# A nanobody interface on glutathione-specific gamma-glutamylcyclotransferase

A phenylalanine in a loop near the C-terminus marks this site on *Escherichia coli* glutathione-specific gamma-glutamylcyclotransferase. The starting nanobody meets its ring with both CDR and framework residues, and also covers the neighbouring helices. All structures and outcomes here are computed, not measured: each verdict on binding is a prediction from scoring a modelled interface.

Target sequence: MITRDFLMNADCKTAFGAIEESLLWSAEQRAASLAATLACRPDEGPVWIFGYGSLMWNPALEFTESCTGTLVGWHRAFCLRLTAGRGTAHQPGRMLALKEGGRTTGVAYRLPEETLEQELTLLWKREMITGCYLPTWCQLDLDDGRTVNAIVFIMDPRHPEYESDTRAQVIAPLIAAASGPLGTNAQYLFSLEQELIKLGMQDDGLNDLLVSVKKLLAENFPDGVLRPGFA

Starting nanobody: QLQLQESGPGLVKPSETLSLTCTVSGGSVSSVDYIWSWIRQPPGKGLEWIGHIFYSGTAYYNPSLKNRVTISVDTSKNQFSLKLSSVTAADTAVYYCARFSIALRLIDSRGQGTLVTVSS

Computed backbone of the complex, before any changes:
């Protein structure tokens, strides 16, 4: 799990394992992306961040409030090739992004005004390691009735790590098999389901994938029982 | 330190339901890293997988037993349980609860086991 201390002090490469150097963004590229995002800031009101993946259970940021809410027009999809963190180049997995269409429920975080630049810098370190997302201002419908402007990390379909085929039969074997220094790819998917359950949320688009991954893992168990781990 | 402890009756009459509970300490049945399992060893025979259950309550069963077995999880008590209906003498075995590591693809911990005898 990525910690705030890691983001503030450490070489991100160490926590994620080896990443192809041609894919890595520099601190200058991240700063330029952040500056471009802020240049499009729609007003001087509070800055919110929309969490739809690991930000929901591990924000690793300071925030002054949080609220559940809905992003209309974007849906969750495992459309990123994952070669580090929870996968490797040799055995790649899949990572979560947002693709156009549908809607997503998640958690909105309001960032502190006095440390805004620091928190956004940490967020870019975490999310923009390879620049695979397009940070975008979107309106969120919060469950308490407010409408807010938030930064949302949507899929960049021009990025080399974009993988458009997200059918469960295609990606479940990849997710069931991939692992890296942050843990397994299946662990990420299950953490997402567990957090959605805790929040009383559903994402029906994930159901086939969840069933397929669990089935693949369960089908491998009889061999494990009869082989080295049990004897 | 993780510990798994089986509990339940050691003697069950034919045609009745065998019921066991596994209490987990030093870990959580809600963990997404693990699958929680029941296995058994009949006298003089090898280990037989009974079934698995995930943090969500989704369970998978040995096809030879699936019509008679139910596994459930109780996150509030940090327990998971086994019910095996319509037992016969063939169900006499040492029953173990176990933790399967998804990352390692093997059982990395199990309980001490409890003997359940099916007898009139």

Every edit is made to the nanobody.

## The helical face and the adjoining loop

The first variant combines V32I in CDR1 with S56D in CDR2. Val32 lies against the target's Gln187, Phe190 and Gln194, while Ser56 hydrogen-bonds to its Lys214. Predicted binding is stronger, and both edits are carried forward. Ile32 keeps the same partners, and Asp56 forms a salt bridge with Lys214, although it sits near the target's like-charged Glu193. Binder Tyr55 loses a hydrogen bond to the Phe190 backbone. The charge pair, the larger hydrophobic side chain or both may outweigh these costs.

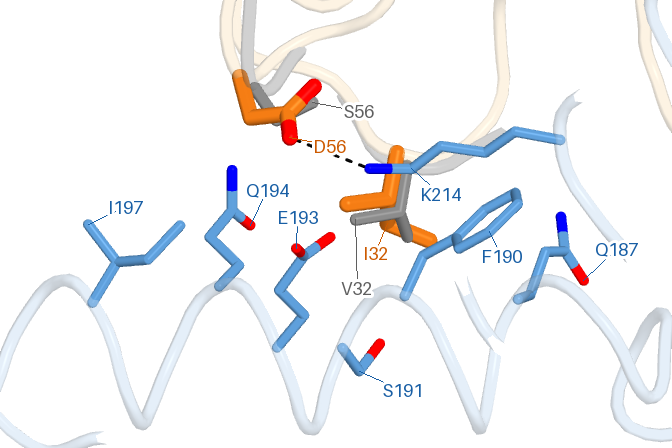
V32I and S56D beside target Gln187, Phe190, Glu193, Gln194 and Lys214, with old side chains gray, new ones orange and target residues blue. The close-ups each come from a single predicted structure, whose polar contacts are dashed; only those that persist from model to model count as bonds in the text.

Next come D56S, T58S, F100Y and R105K. Asp56 and Thr58 both meet target Lys214; in CDR3, Phe100 touches target Phe221 and Arg105 hydrogen-bonds to the backbone of target Ala176. This variant ranks lower than the best design so far and is dropped. The salt bridge reverts to a hydrogen bond, Ser58 and Lys105 only graze the target, and Tyr100 reaches target Pro222 and the Asn220 backbone. Losing the charge pair is a plausible cause, though it is not isolated.

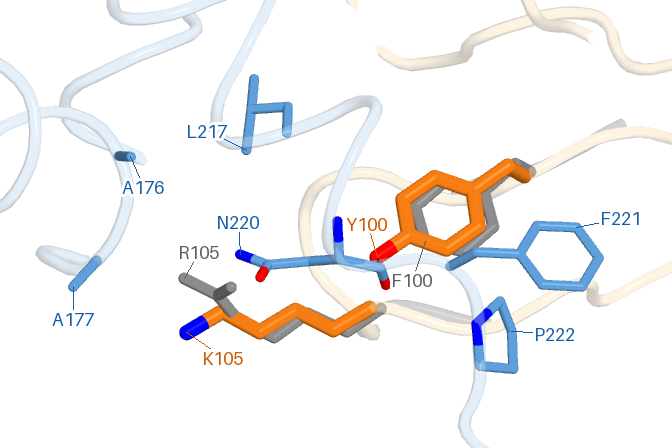
R105K and F100Y near target Ala176, Ala177, Asn220, Phe221 and Pro222.

S109M replaces a CDR3 serine that has no lasting contact with the target. Computed binding is essentially unchanged, so serine stays. The methionine finds no steady partner either, which probably explains the result, despite a few added contacts elsewhere.

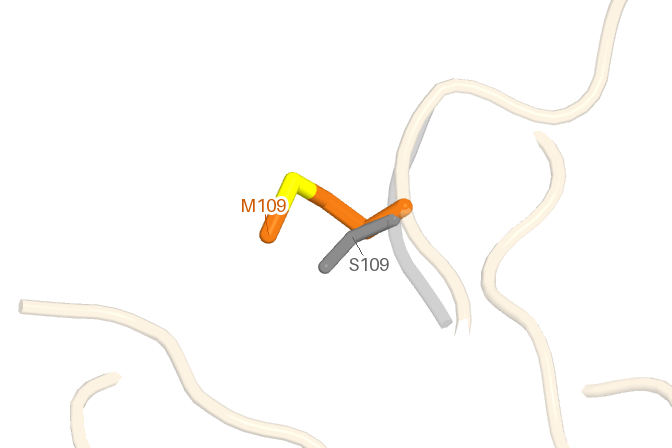
S109M, with no target residue near enough to be drawn.

I102L alters a CDR3 side chain resting on target Phe190 and Leu217. The variant ranks about level with the best design so far and is not kept. Leucine retains Phe190 but gives up Leu217, suggesting that the latter contact is dispensable here.

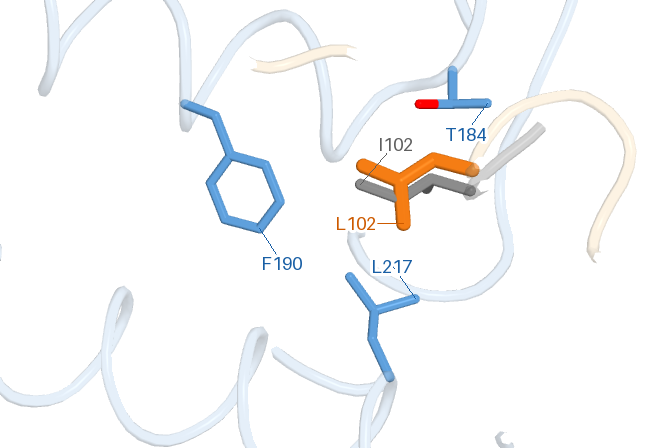
I102L with target Thr184, Phe190 and Leu217.

I32S puts a small polar residue where isoleucine covers target Gln187, Phe190 and Gln194. The modelled interaction gets weaker, and Ile32 remains. In a shifted pose, serine still touches Phe190 and hydrogen-bonds to Gln194, but no longer reaches Gln187. The new hydrogen bonds apparently cannot replace a branched hydrophobic group against this helix.

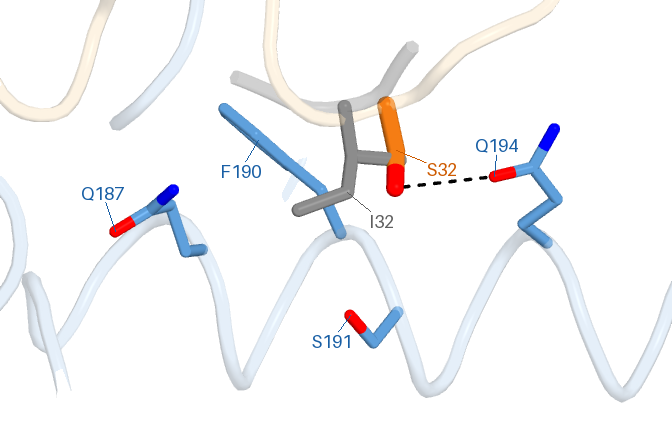
I32S with target Gln187, Phe190, Ser191 and Gln194.

## The aromatic contacts and their neighbours

S37K is paired with Y55R. Ser37 in CDR1 only brushes target Phe221, whereas Tyr55 in CDR2 lies against target Phe190 and Glu193 and hydrogen-bonds to the latter. Computed binding goes down sharply, and the pair is discarded. No reliable pose emerges, so contacts cannot explain the loss. Long cationic side chains may simply suit these aromatic surroundings poorly.

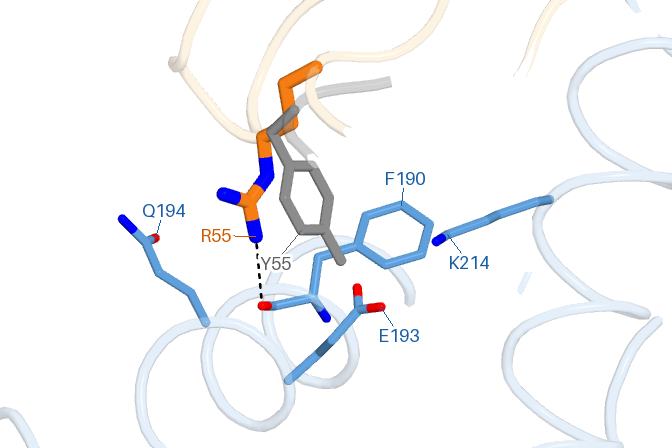
Y55R with target Phe190, Glu193, Gln194 and Lys214.

D56S and F100Y now appear on their own, changing the residues that pair with target Lys214 and touch target Phe221. The variant is far inferior by the score and is set aside, its placement uncertain. The same edits cost less when accompanied by T58S and R105K, a difference the contacts leave unexplained.

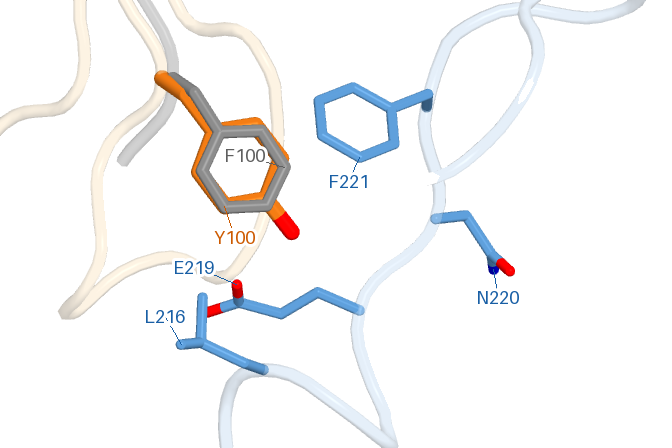
F100Y near target Leu216, Glu219, Asn220 and Phe221, with the old binder laid onto the new pose.

I32Y, F54L, Y55F and D56L act together on the helical face. Ile32, Phe54 and Tyr55 share target Phe190; Phe54 also meets target Lys214 and Leu217, and Asp56 supplies the salt bridge. Predicted binding is much weaker, and none is kept. The pose is unreliable, but the edits necessarily remove the hydroxyl that bonds to target Glu193 and the charge that complements Lys214. Either loss could contribute.

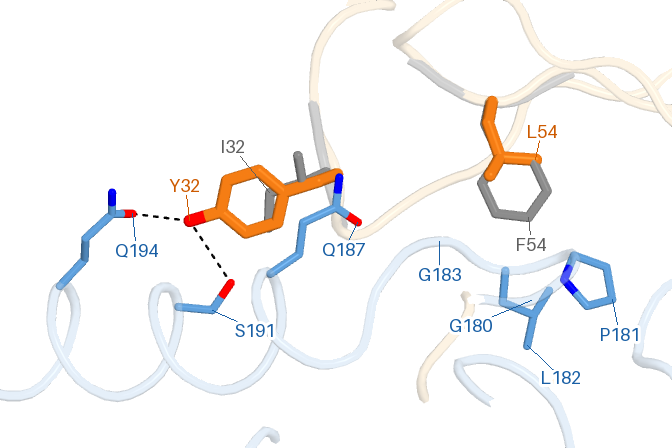
I32Y and F54L with target Pro181, Leu182, Gln187 and Gln194, the old binder overlaid on the new pose.

Another variant carries H52L, Y55R, D56W and D108N. His52 in CDR2 contacts target Ala218 and Phe221, Tyr55 and Asp56 engage target Glu193 and Lys214 respectively, and Asp108 in CDR3 has no steady partner. It ranks far lower and is dropped. With no dependable structure, disruption of the polar pairings in CDR2 is only a possible explanation.

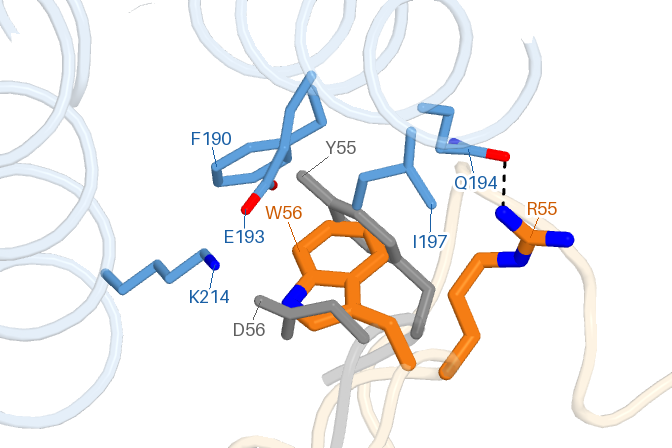
D56W and Y55R with target Phe190, Glu193, Gln194 and Lys214.

D56S, T58S, F100V and R105K revisit the positions facing target Lys214, Phe221 and Ala176, this time with valine at position 100. The modelled interaction gets much weaker, and the best design so far stands. The nanobody cannot be placed with confidence. As in the earlier Ser56 variants, the missing negative charge may matter.

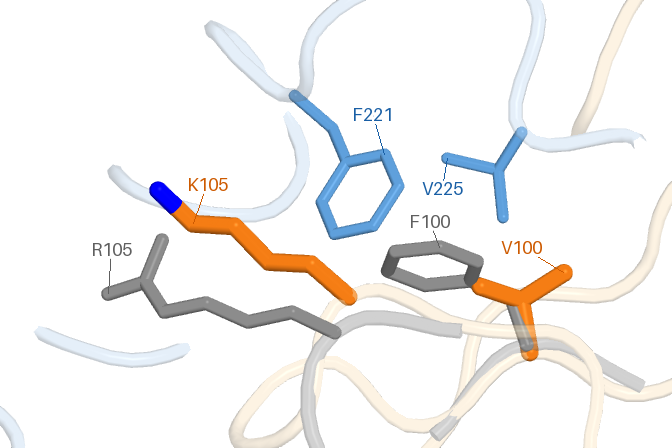
R105K and F100V near target Phe221 and Val225, with the old binder superposed on the new pose.

S30N accompanies F54L. The backbone of Ser30 in CDR1 hydrogen-bonds to target Gln194, and Phe54 spans target Phe190, Lys214 and Leu217. Computed binding falls steeply, so neither edit is retained. No trustworthy pose results. Leucine may be unable to bridge the helices as the ring does, although an effect of Asn30 cannot be excluded.

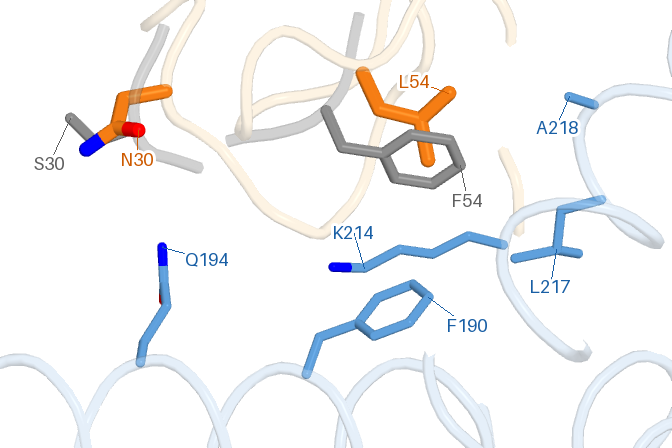
F54L and S30N with target Phe190, Gln194, Lys214 and Leu217.

## The rim of CDR2 and the CDR3 surface

T58S, taken alone, removes a methyl group from a CDR2 residue that leans on target Lys214. This variant is superior by the score and becomes the best design so far. Ser58 scarcely reaches the lysine, while binder Tyr55 now settles against it. The smaller residue may let Lys214 fit better among its other partners. An edit found in lower-ranking combinations can thus be favorable by itself.

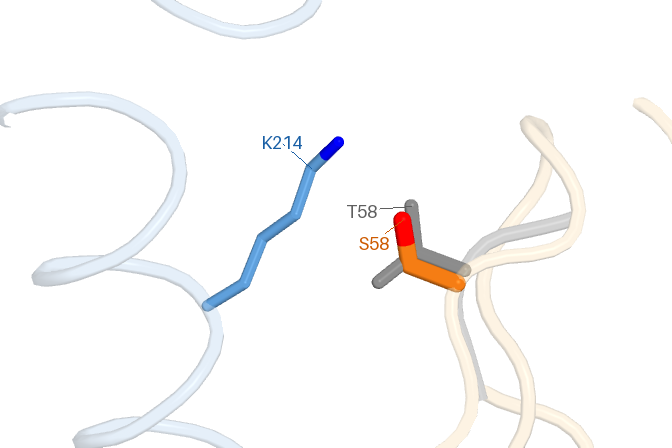
T58S beside target Lys214.

I35V, F100V, R105K and I107V each reduce a side chain. Ile35 in CDR1 grazes target Leu217; in CDR3, Phe100 touches target Phe221, Arg105 bonds to the backbone of target Ala176 and Ala177, and Ile107 meets target Val225. Computed binding goes up, and all four are carried forward. Val35 and Val100 both contact Phe221, Lys105 keeps the Ala176 bond, and Val107 lies against target Gly224 and Leu226. Binder Trp49 loses Phe221, and binder Ile102 loses Leu217. Smaller side chains may accommodate the target loop better, but no single edit can be credited.

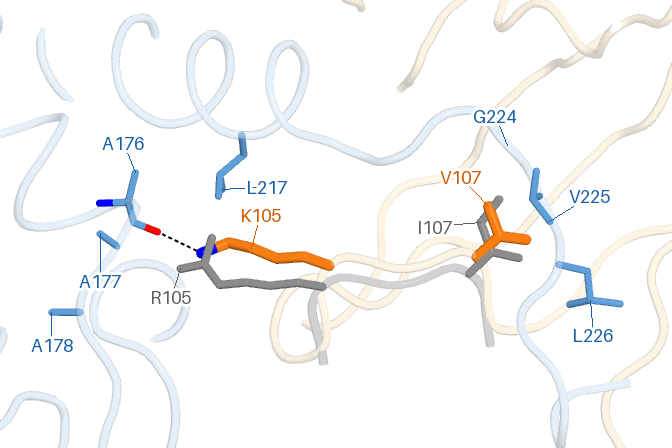
I107V and R105K with target Ala176, Ala177, Gly224, Val225 and Leu226.

D56R reverses the charge facing target Lys214, while V107F enlarges the residue beside target Gly224 and Leu226. Predicted binding is far weaker, and both are rejected. The pose is too uncertain to interpret, though repulsion from the lysine and crowding of the loop are both chemically reasonable.

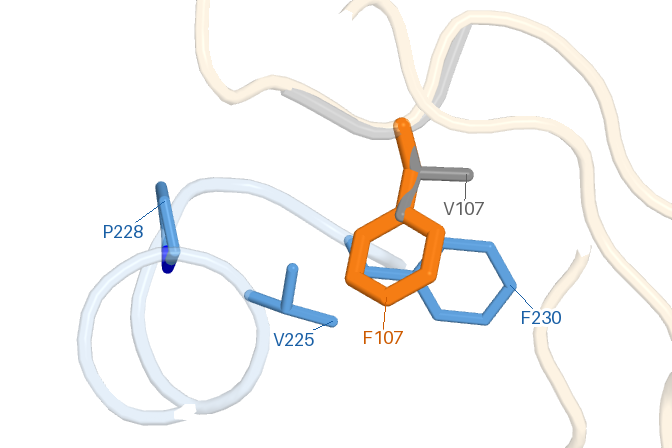
V107F near target Val225, Pro228 and Phe230, with the old binder laid onto the new pose.

F54L, D56G, I102L and K105R follow. Phe54 and Ile102 share target Phe190, Asp56 pairs with target Lys214, and Lys105 bonds to target Ala176. The combination ranks far below the best design so far and is discarded, with no credible pose. Because Leu102 and Arg105 are tolerated in earlier designs, suspicion falls mainly on losing the ring and the carboxylate.

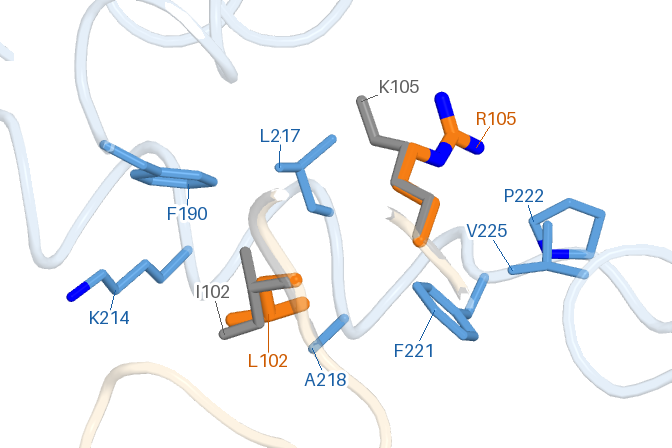
I102L and K105R with target Phe190, Lys214, Leu217 and Phe221, the old binder overlaid on the new pose.

K105L exchanges the lysine that bonds to the backbone of target Ala176 for a hydrophobic residue. The modelled interaction holds about steady, and lysine stays. Leu105 and binder Phe54 now touch target Phe221, while binder Val107 and Arg110 gain hydrogen bonds to the target loop's backbone. These gains may offset the lost bond.

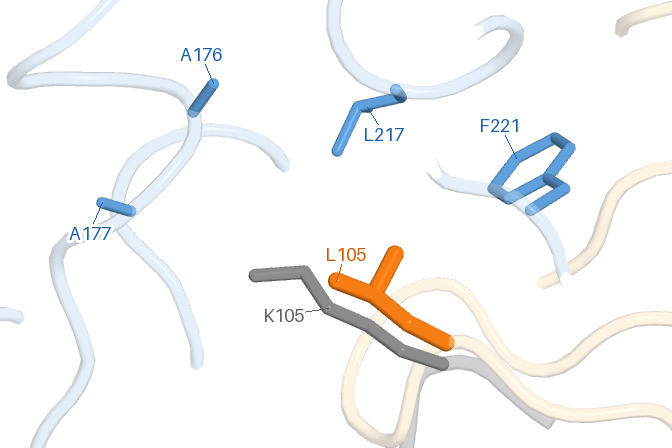
K105L with target Ala176, Ala177, Leu217 and Phe221.

F54Q and D108F change the ring that spans target Phe190, Lys214 and Leu217, and an aspartate that now touches target Phe230. The variant is inferior by the score and is not adopted. The nanobody takes a different pose, in which Gln54 has no stable partner and Phe108 meets the target's Leu38 and Ala39. Losing an aromatic anchor, adding a hydrophobic group elsewhere, or both could drive the move.

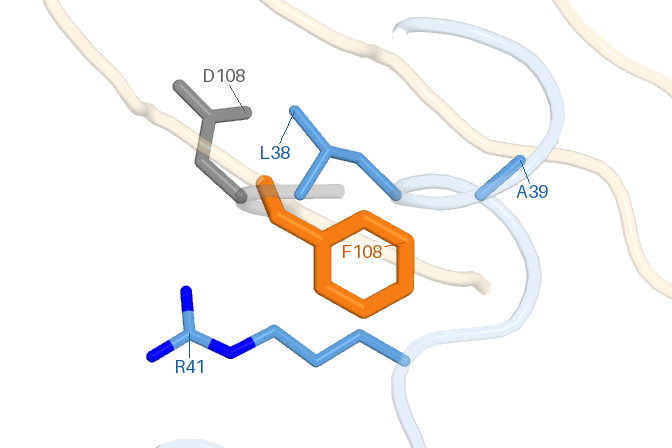
D108F near target Leu38, Ala39 and Arg41, with the old binder superposed on the new pose.

## The interface as a whole

The best design overall carries V32I, I35V, S56D, T58S, F100V, R105K and I107V. Its predicted binding is far stronger than that of the starting nanobody, and its interface is modelled with confidence.

Final sequence: QLQLQESGPGLVKPSETLSLTCTVSGGSVSSIDYVWSWIRQPPGKGLEWIGHIFYDGSAYYNPSLKNRVTISVDTSKNQFSLKLSSVTAADTAVYYCARVSIALKLVDSRGQGTLVTVSS

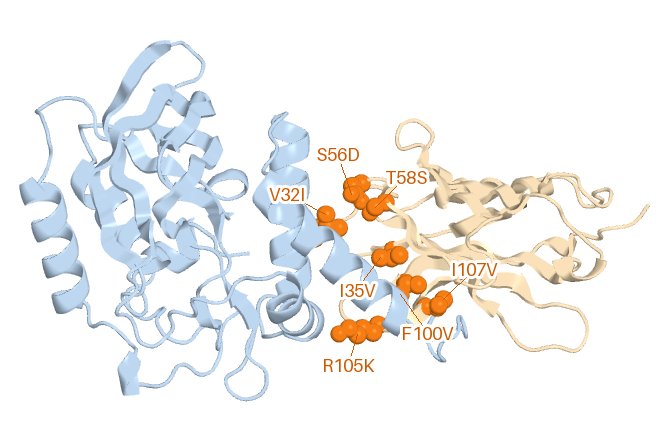
The whole final complex, with the target pale blue, the binder pale orange and side chains that differ from the start as orange spheres.

On the helices, the predictions favor hydrophobic cover for target Phe190, supplied by binder Ile32, the rings of Phe54 and Tyr55, and isoleucine or leucine at 102. Beside it, they favor the Tyr55 hydroxyl toward target Glu193, Asp56 opposite target Lys214, and serine over threonine at 58. The preferences at 54, 55 and 56 are inferred from combined edits only.

Along the target loop from Phe221 to Leu226, the predictions favor compact valines at binder positions 35, 100 and 107, taken as a set, while position 105 accepts lysine or leucine. They argue against serine at 32, and against combinations that remove the ring at 54, replace Tyr55, or neutralize or reverse the charge at 56.